The surface we followed on this target, a winged helix-turn-helix transcriptional regulator from Gelidibacter, had two main parts. One was a turn between two short strands, carrying an exposed leucine and a glutamate. The other was a loop rich in lysine and arginine, with backbone groups available for hydrogen bonding. An 80-residue minibinder covered both.

The target sequence was: MKQQFSKYANSTAKNNFNYCRTCYNHLAGVVGVAITGAMVKRDYLKKLETAYLVTKKGWEWFSQFDISENDFNKSRRAVSRQCIDGTERRPHLAGQLGDKLLEKMLHRGWFKKIENSRELKVTSEGRQALHSYLGMDL

The starting binder was: DNPANGYREVLRIDGVHIYRATAEAALRLRKQLRARGYYATIVVLSSRLIVVVASRDRRRFDEYAGMDHYRLRQLVAAAQ

Every structure and every change in binding described here came from computational prediction, and none was measured.

At the turn, the binder's A23, L27, I42, V44 and I50 gathered around the target's L48, while its R30 and R34 formed salt bridges with the target's E49. At the loop, the binder's D68, H69, Y70 and R73 lay along target residues 73 to 78. The binder's S47 also hydrogen-bonded to the target's E69. Each trial mutated the current lead, initially this starting design, and was compared with it.

The first trial, D68G, ranked far lower. The binder's D68, in a loop just before its third helix, had rested against the target's R76 and formed a salt bridge with it. With glycine there, the binder could not be placed reliably. Glycine removes the charge and loosens the backbone, and either could have mattered.

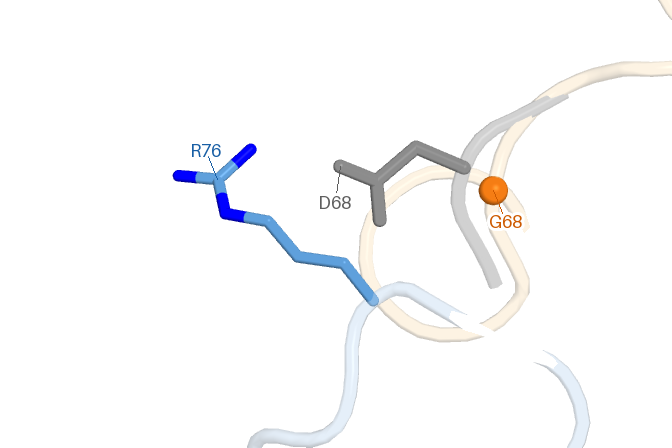
D68G, laid onto the earlier pose, beside the target's R76, with the old side chain gray, the new residue orange and target residues blue. Throughout, dashed lines are the polar contacts of just the one model drawn; the text counts only contacts that most of the models share.

Pairing D68E with H69A also gave a large predicted loss. The binder's H69 had made a backbone-to-backbone hydrogen bond with the target's R76 and lain against R77 and A78. Glutamate kept the charge at 68 but lengthened its reach, while alanine removed the ring at 69. No dependable complex emerged, and the two effects could not be separated.

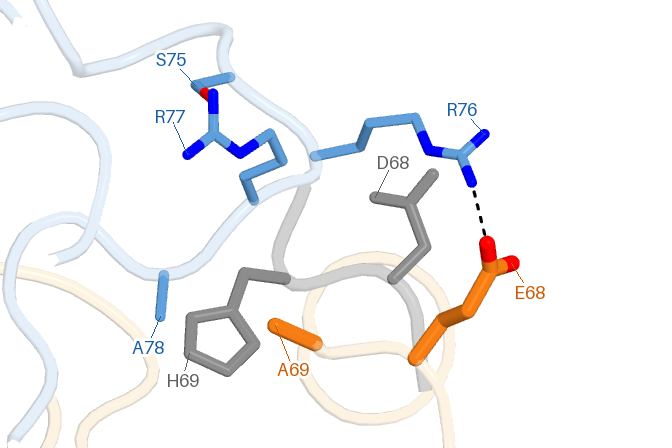
D68E and H69A near the target's S75, R76, R77 and A78.

D68F with Y70H scored far below the current lead. The binder's Y70 had leaned on the target's K74 and R76, with its backbone bonded to that of S75. Phenylalanine could not replace the salt bridge at 68, and histidine offered a smaller, more polar ring at 70. The binding arrangement became uncertain.

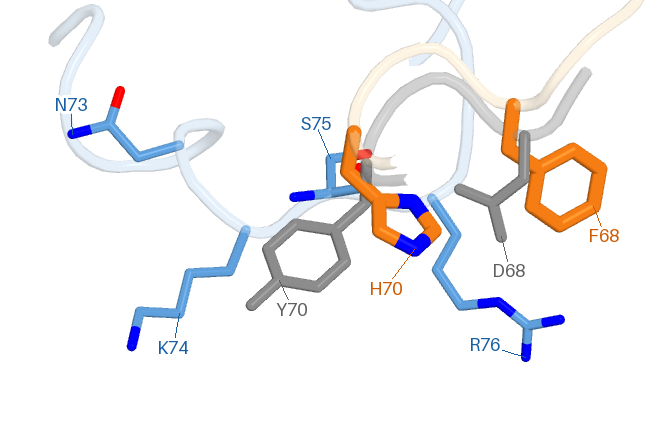
D68F and Y70H beside target residues N73 through R76.

I42N together with D68E was expected to reduce affinity sharply. The binder's I42, on its third strand, had touched the target's L48, so this pair altered both halves of the interface, and no trustworthy placement was found. D68E had now appeared in two losses, though never alone.

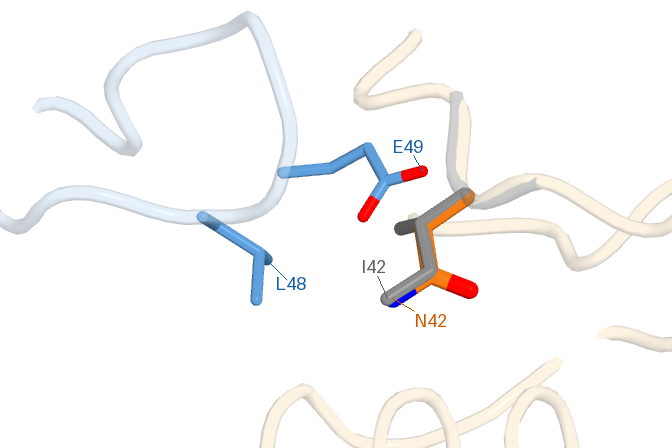
I42N, laid onto the earlier pose, near the target's L48 and E49.

The combination of L27M and R73K ranked higher. In the binder's first helix, methionine preserved the contact with the target's L48. In its third helix, lysine kept arginine's hydrogen bond to the backbone of the target's N73 but gave up the one to S75. The flexible methionine may have fitted better, but the contacts did not explain the gain. Both mutations were carried forward.

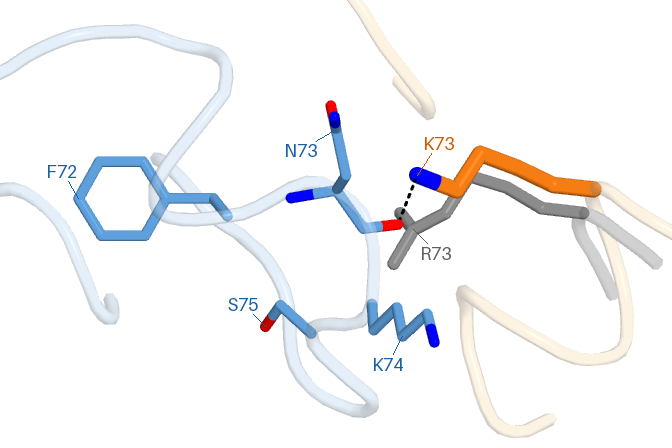
R73K beside target residues F72 through S75.

For V44Y with Y70W, the prediction was a heavy loss. The binder's V44, on the third strand, had nestled against the target's L48, A51 and L53, while Y70 met K74 and S75. Both replacements added bulk, and crowding at either site might explain why the complex was no longer well defined.

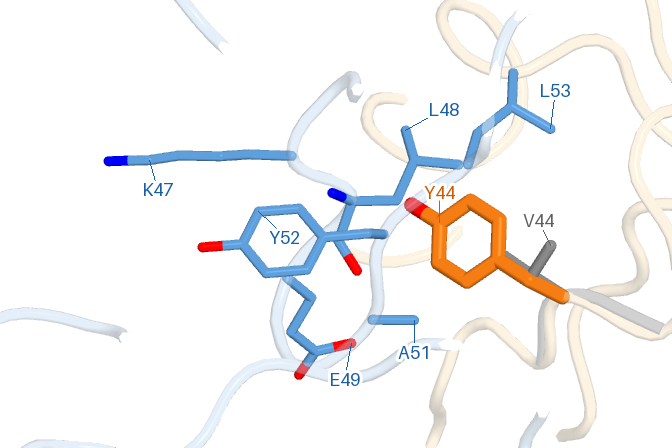
V44Y, laid onto the earlier pose, beside target residues K47, L48, E49, A51, Y52 and L53.

K73A on its own was predicted to be very damaging. Lysine had reached the backbone of the target's N73, whereas alanine made no lasting contact. A backbone carbonyl needs a hydrogen-bond donor, and this result suggested that supplying one from binder position 73 mattered considerably.

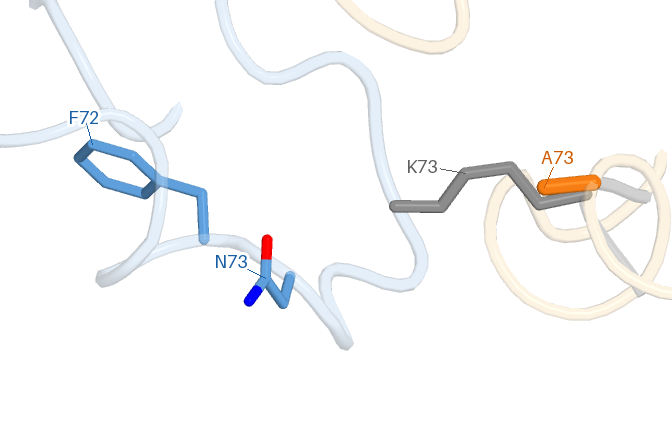
K73A near the target's F72 and N73.

R34V and A40R together produced a predicted gain. Valine in the first helix gave up the salt bridge to the target's E49 and had no consistent contact of its own. Arginine on the third strand only grazed E49, as alanine had. The contacts left the improvement unexplained, though that salt bridge was evidently dispensable in this pairing. Both mutations joined the current lead.

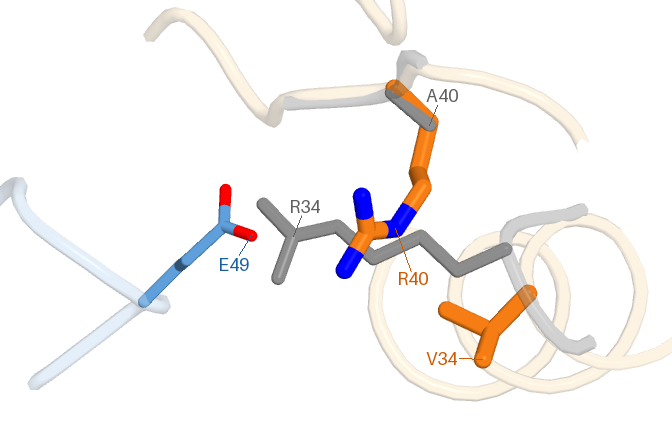
R34V and A40R around the target's E49.

V44I with K73H ranked much lower. The binder's V44 had been touching the target's A51 and L53, and isoleucine added just one carbon there. Histidine was shorter than lysine and may have fallen short of the target's N73. With no reliable complex to inspect, neither could be singled out.

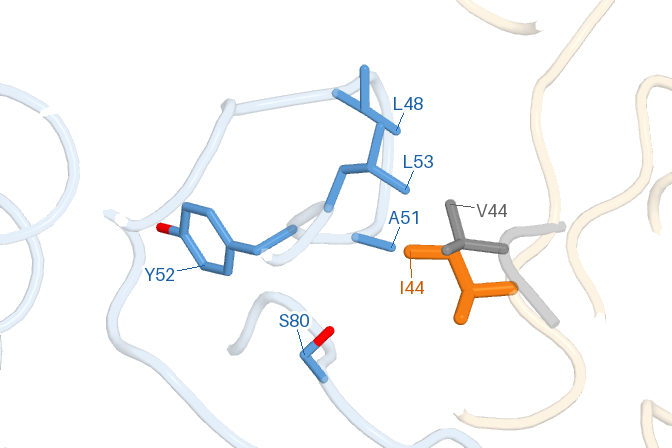
V44I among the target's L48, A51, Y52, L53 and S80.

The single mutation A23Q scored far below the current lead. The binder's A23, in the first helix, had sat against the target's L48, and with glutamine the binder found no settled position. A longer, polar side chain probably did not fit where a methyl group had sufficed.

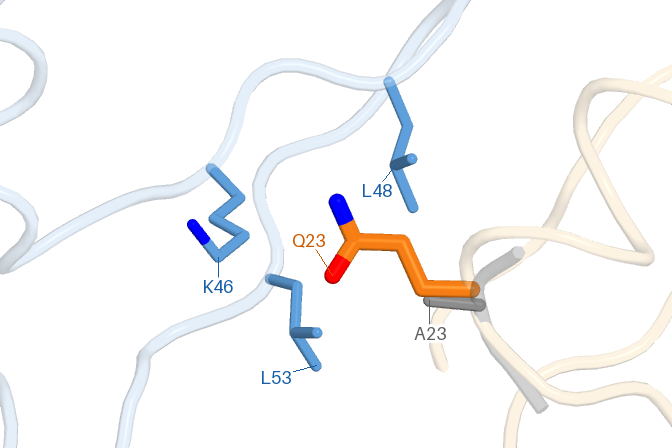
A23Q near the target's K46, L48 and L53.

M27L with Y70R was expected to reduce affinity greatly. Leucine restored the original neighbor of the target's L48, while arginine replaced the ring that had lain on the target's K74. The modelled complex became unreliable. Positive charge beside a basic loop was a plausible cause, although the reversal at 27 could have contributed.

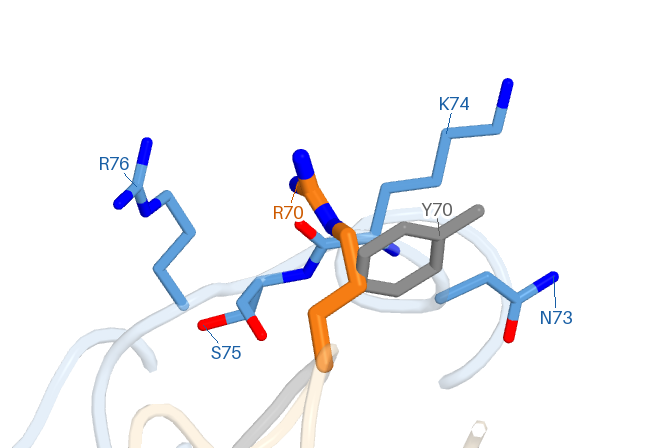
Y70R, laid onto the earlier pose, beside target residues N73 through R76.

M27Y alone brought a large predicted loss. Methionine had fitted against the target's L48, but tyrosine yielded no convincing placement. Since leucine and methionine had both made that contact, the site seemed to accept aliphatic chains more readily than a broad, rigid ring.

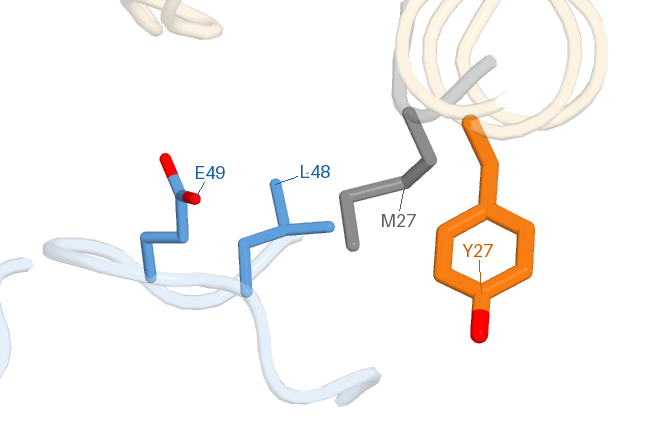
M27Y next to the target's L48 and E49.

T41V with I42V ranked far lower. The binder's T41 had been hydrogen-bonding to the target's E49, and valine, similar in shape but lacking the hydroxyl, only brushed E49 and T50. Position 42 kept its backbone bond to E49, and the binder's V44 gained contact with L48. The missing hydroxyl was the likelier cause, though it was not tested separately.

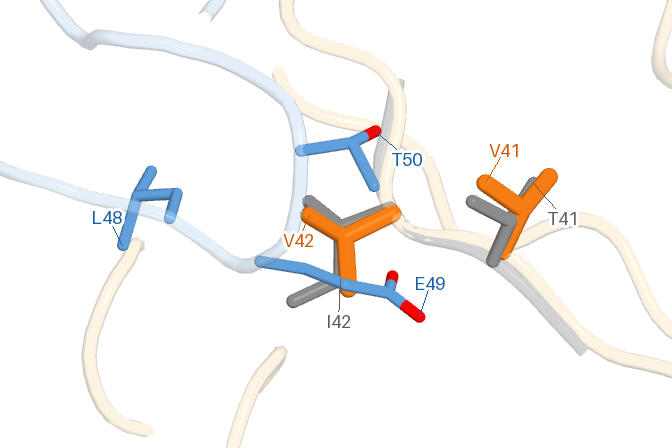
T41V and I42V along the target's L48, E49 and T50.

R40L with H69Y was predicted to be highly damaging. Leucine lost the faint contact with the target's E49. Tyrosine retained histidine's interactions and also rested against the target's R76. Elsewhere, the binder's I42 and I50 gained contact with L48, but T41 and I42 lost their hydrogen bonds to E49, and V44 left A51. Added packing evidently did not guarantee a better design.

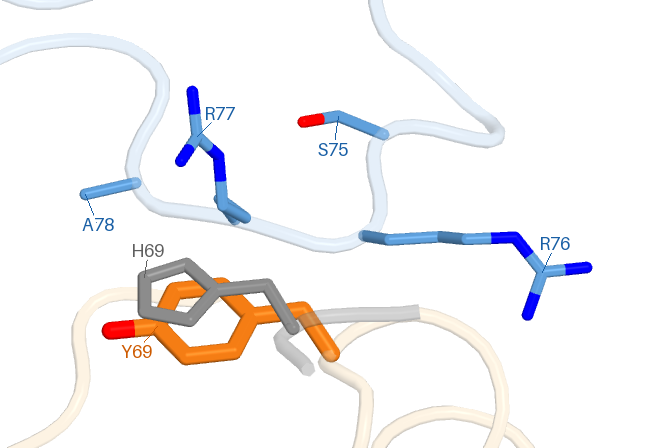
H69Y against the target's S75, R76, R77 and A78.

K73I scored well below the current lead, a large drop. Isoleucine had no side-chain donor to replace lysine's bond to the target's N73, and the binder's placement became doubtful. Together with the alanine result, this suggested that hydrophobic bulk could not substitute for that polar contact.

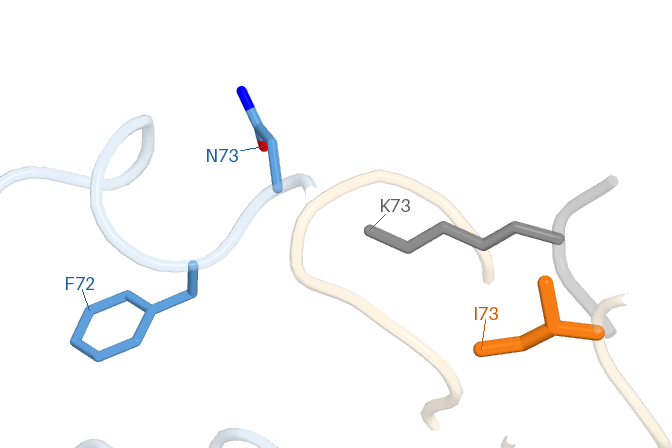
K73I near the target's F72 and N73.

Combining I42R and Y70M led to a steep predicted loss. The binder's I42 had bonded through its backbone to the target's E49, and Y70 had met K74 and S75. Arginine might seem a natural partner for E49, but with the ring at 70 also gone, no reliable complex formed in the model, and its own effect remained unknown.

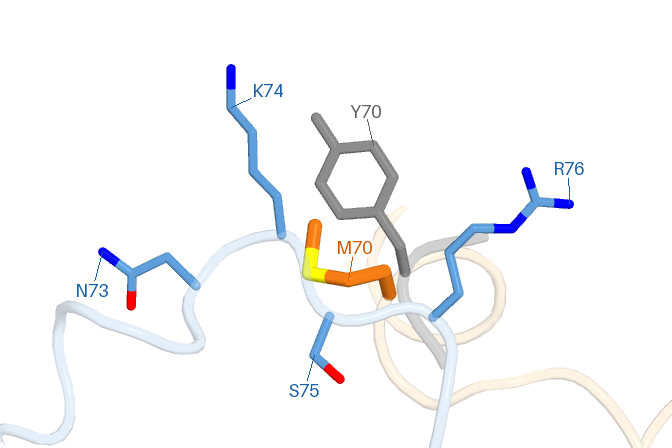
Y70M, laid onto the earlier pose, beside target residues N73 through R76.

R30Y was predicted to be advantageous. By this stage arginine, in the first helix, lay against the target's E49 without its original salt bridge, and tyrosine covered both E49 and T50. The binder's T41 switched its hydrogen bond from E49 to T50, I42 traded its backbone bond to E49 for packing against L48 and E49, and V44 left A51. The ring probably helped by covering more of the turn. This variant became the current lead.

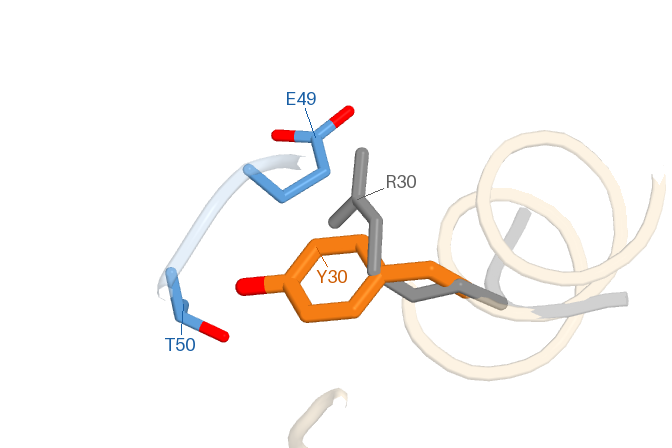
R30Y beside the target's E49 and T50.

Y30F with K73F ranked far lower. Phenylalanine at 30 still covered the target's E49 and T50, but at 73 it lost the bond to the target's N73 and made no stable contact. The earlier single mutations pointed toward position 73, although a role for the tyrosine hydroxyl could not be excluded.

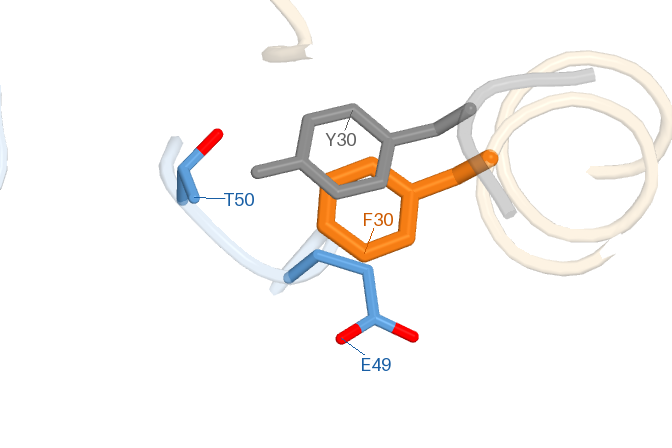
Y30F beside the target's E49 and T50.

I42E was expected to enhance affinity. Isoleucine had rested against the target's L48 and E49, with a backbone bond to T50. Glutamate kept all of this and added hydrogen bonds to the backbones of E49 and T50 and to the T50 side chain. The binder's K31 gained a salt bridge with E49, and I50 gained contact with L48 as A23 lost it. An acid so near E49 might seem unfavorable, but its carboxylate apparently suited the turn's backbone amides and threonine hydroxyl. The mutation was kept.

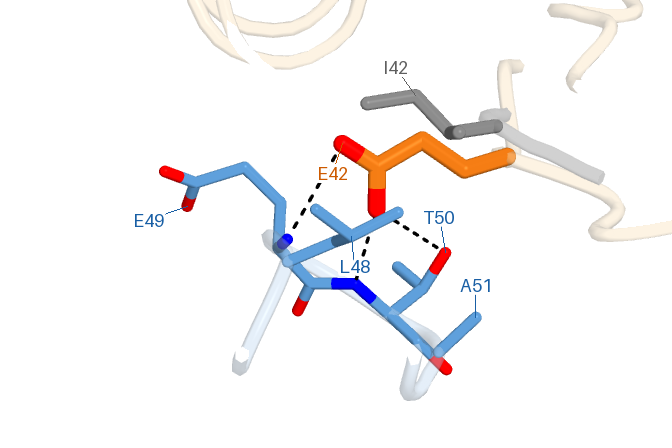
I42E against the target's L48, E49, T50 and A51.

That variant was the best overall. Carrying L27M, R30Y, R34V, A40R, I42E and R73K, it ranked far above the starting design, and its interface was predicted with confidence.

Its sequence was: DNPANGYREVLRIDGVHIYRATAEAAMRLYKQLVARGYYRTEVVLSSRLIVVVASRDRRRFDEYAGMDHYRLKQLVAAAQ

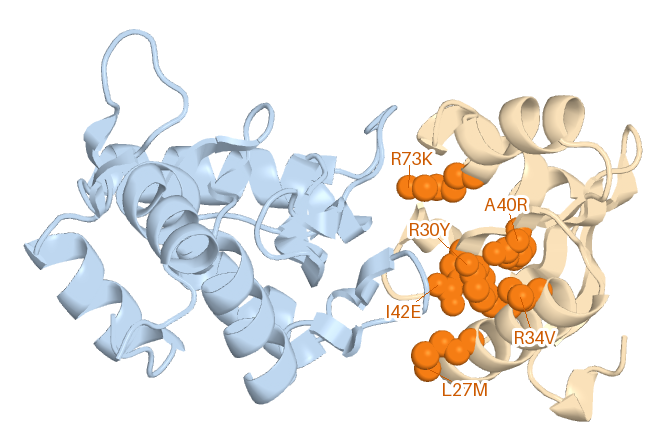
The whole final complex, with the target pale blue, the binder pale orange and side chains that differ from the start as orange spheres.

So what did this target want from a binder? At the turn, the predictions favored aliphatic side chains around the target's L48, supplied by the binder's M27 and I50, and a tyrosine at 30 covering E49 and T50. They favored a glutamate at 42 that could bond to the turn's backbone, supported in the final model by the T41 hydroxyl on T50 and by K31 pairing with E49. Position 23 did better small, and ended up against the target's K46, which also paired with the binder's E24. The binder's S47 kept its bonds to the target's E69, but was never varied.

At the basic loop, the predictions favored aspartate at binder position 68 opposite the target's R76, and a long, positively charged donor at 73 reaching the backbone of N73. Between them, the binder's H69 and Y70 paired backbone to backbone with the loop and laid their rings against it. Every variant that changed either one lost, though always with another mutation present.

The clearest things to avoid, according to the predictions, were glutamine at 23, tyrosine at 27, glycine at 68 and nonpolar residues at 73. Enlarging V44 or removing the hydroxyl at 41 also looked risky, on evidence from paired mutations only.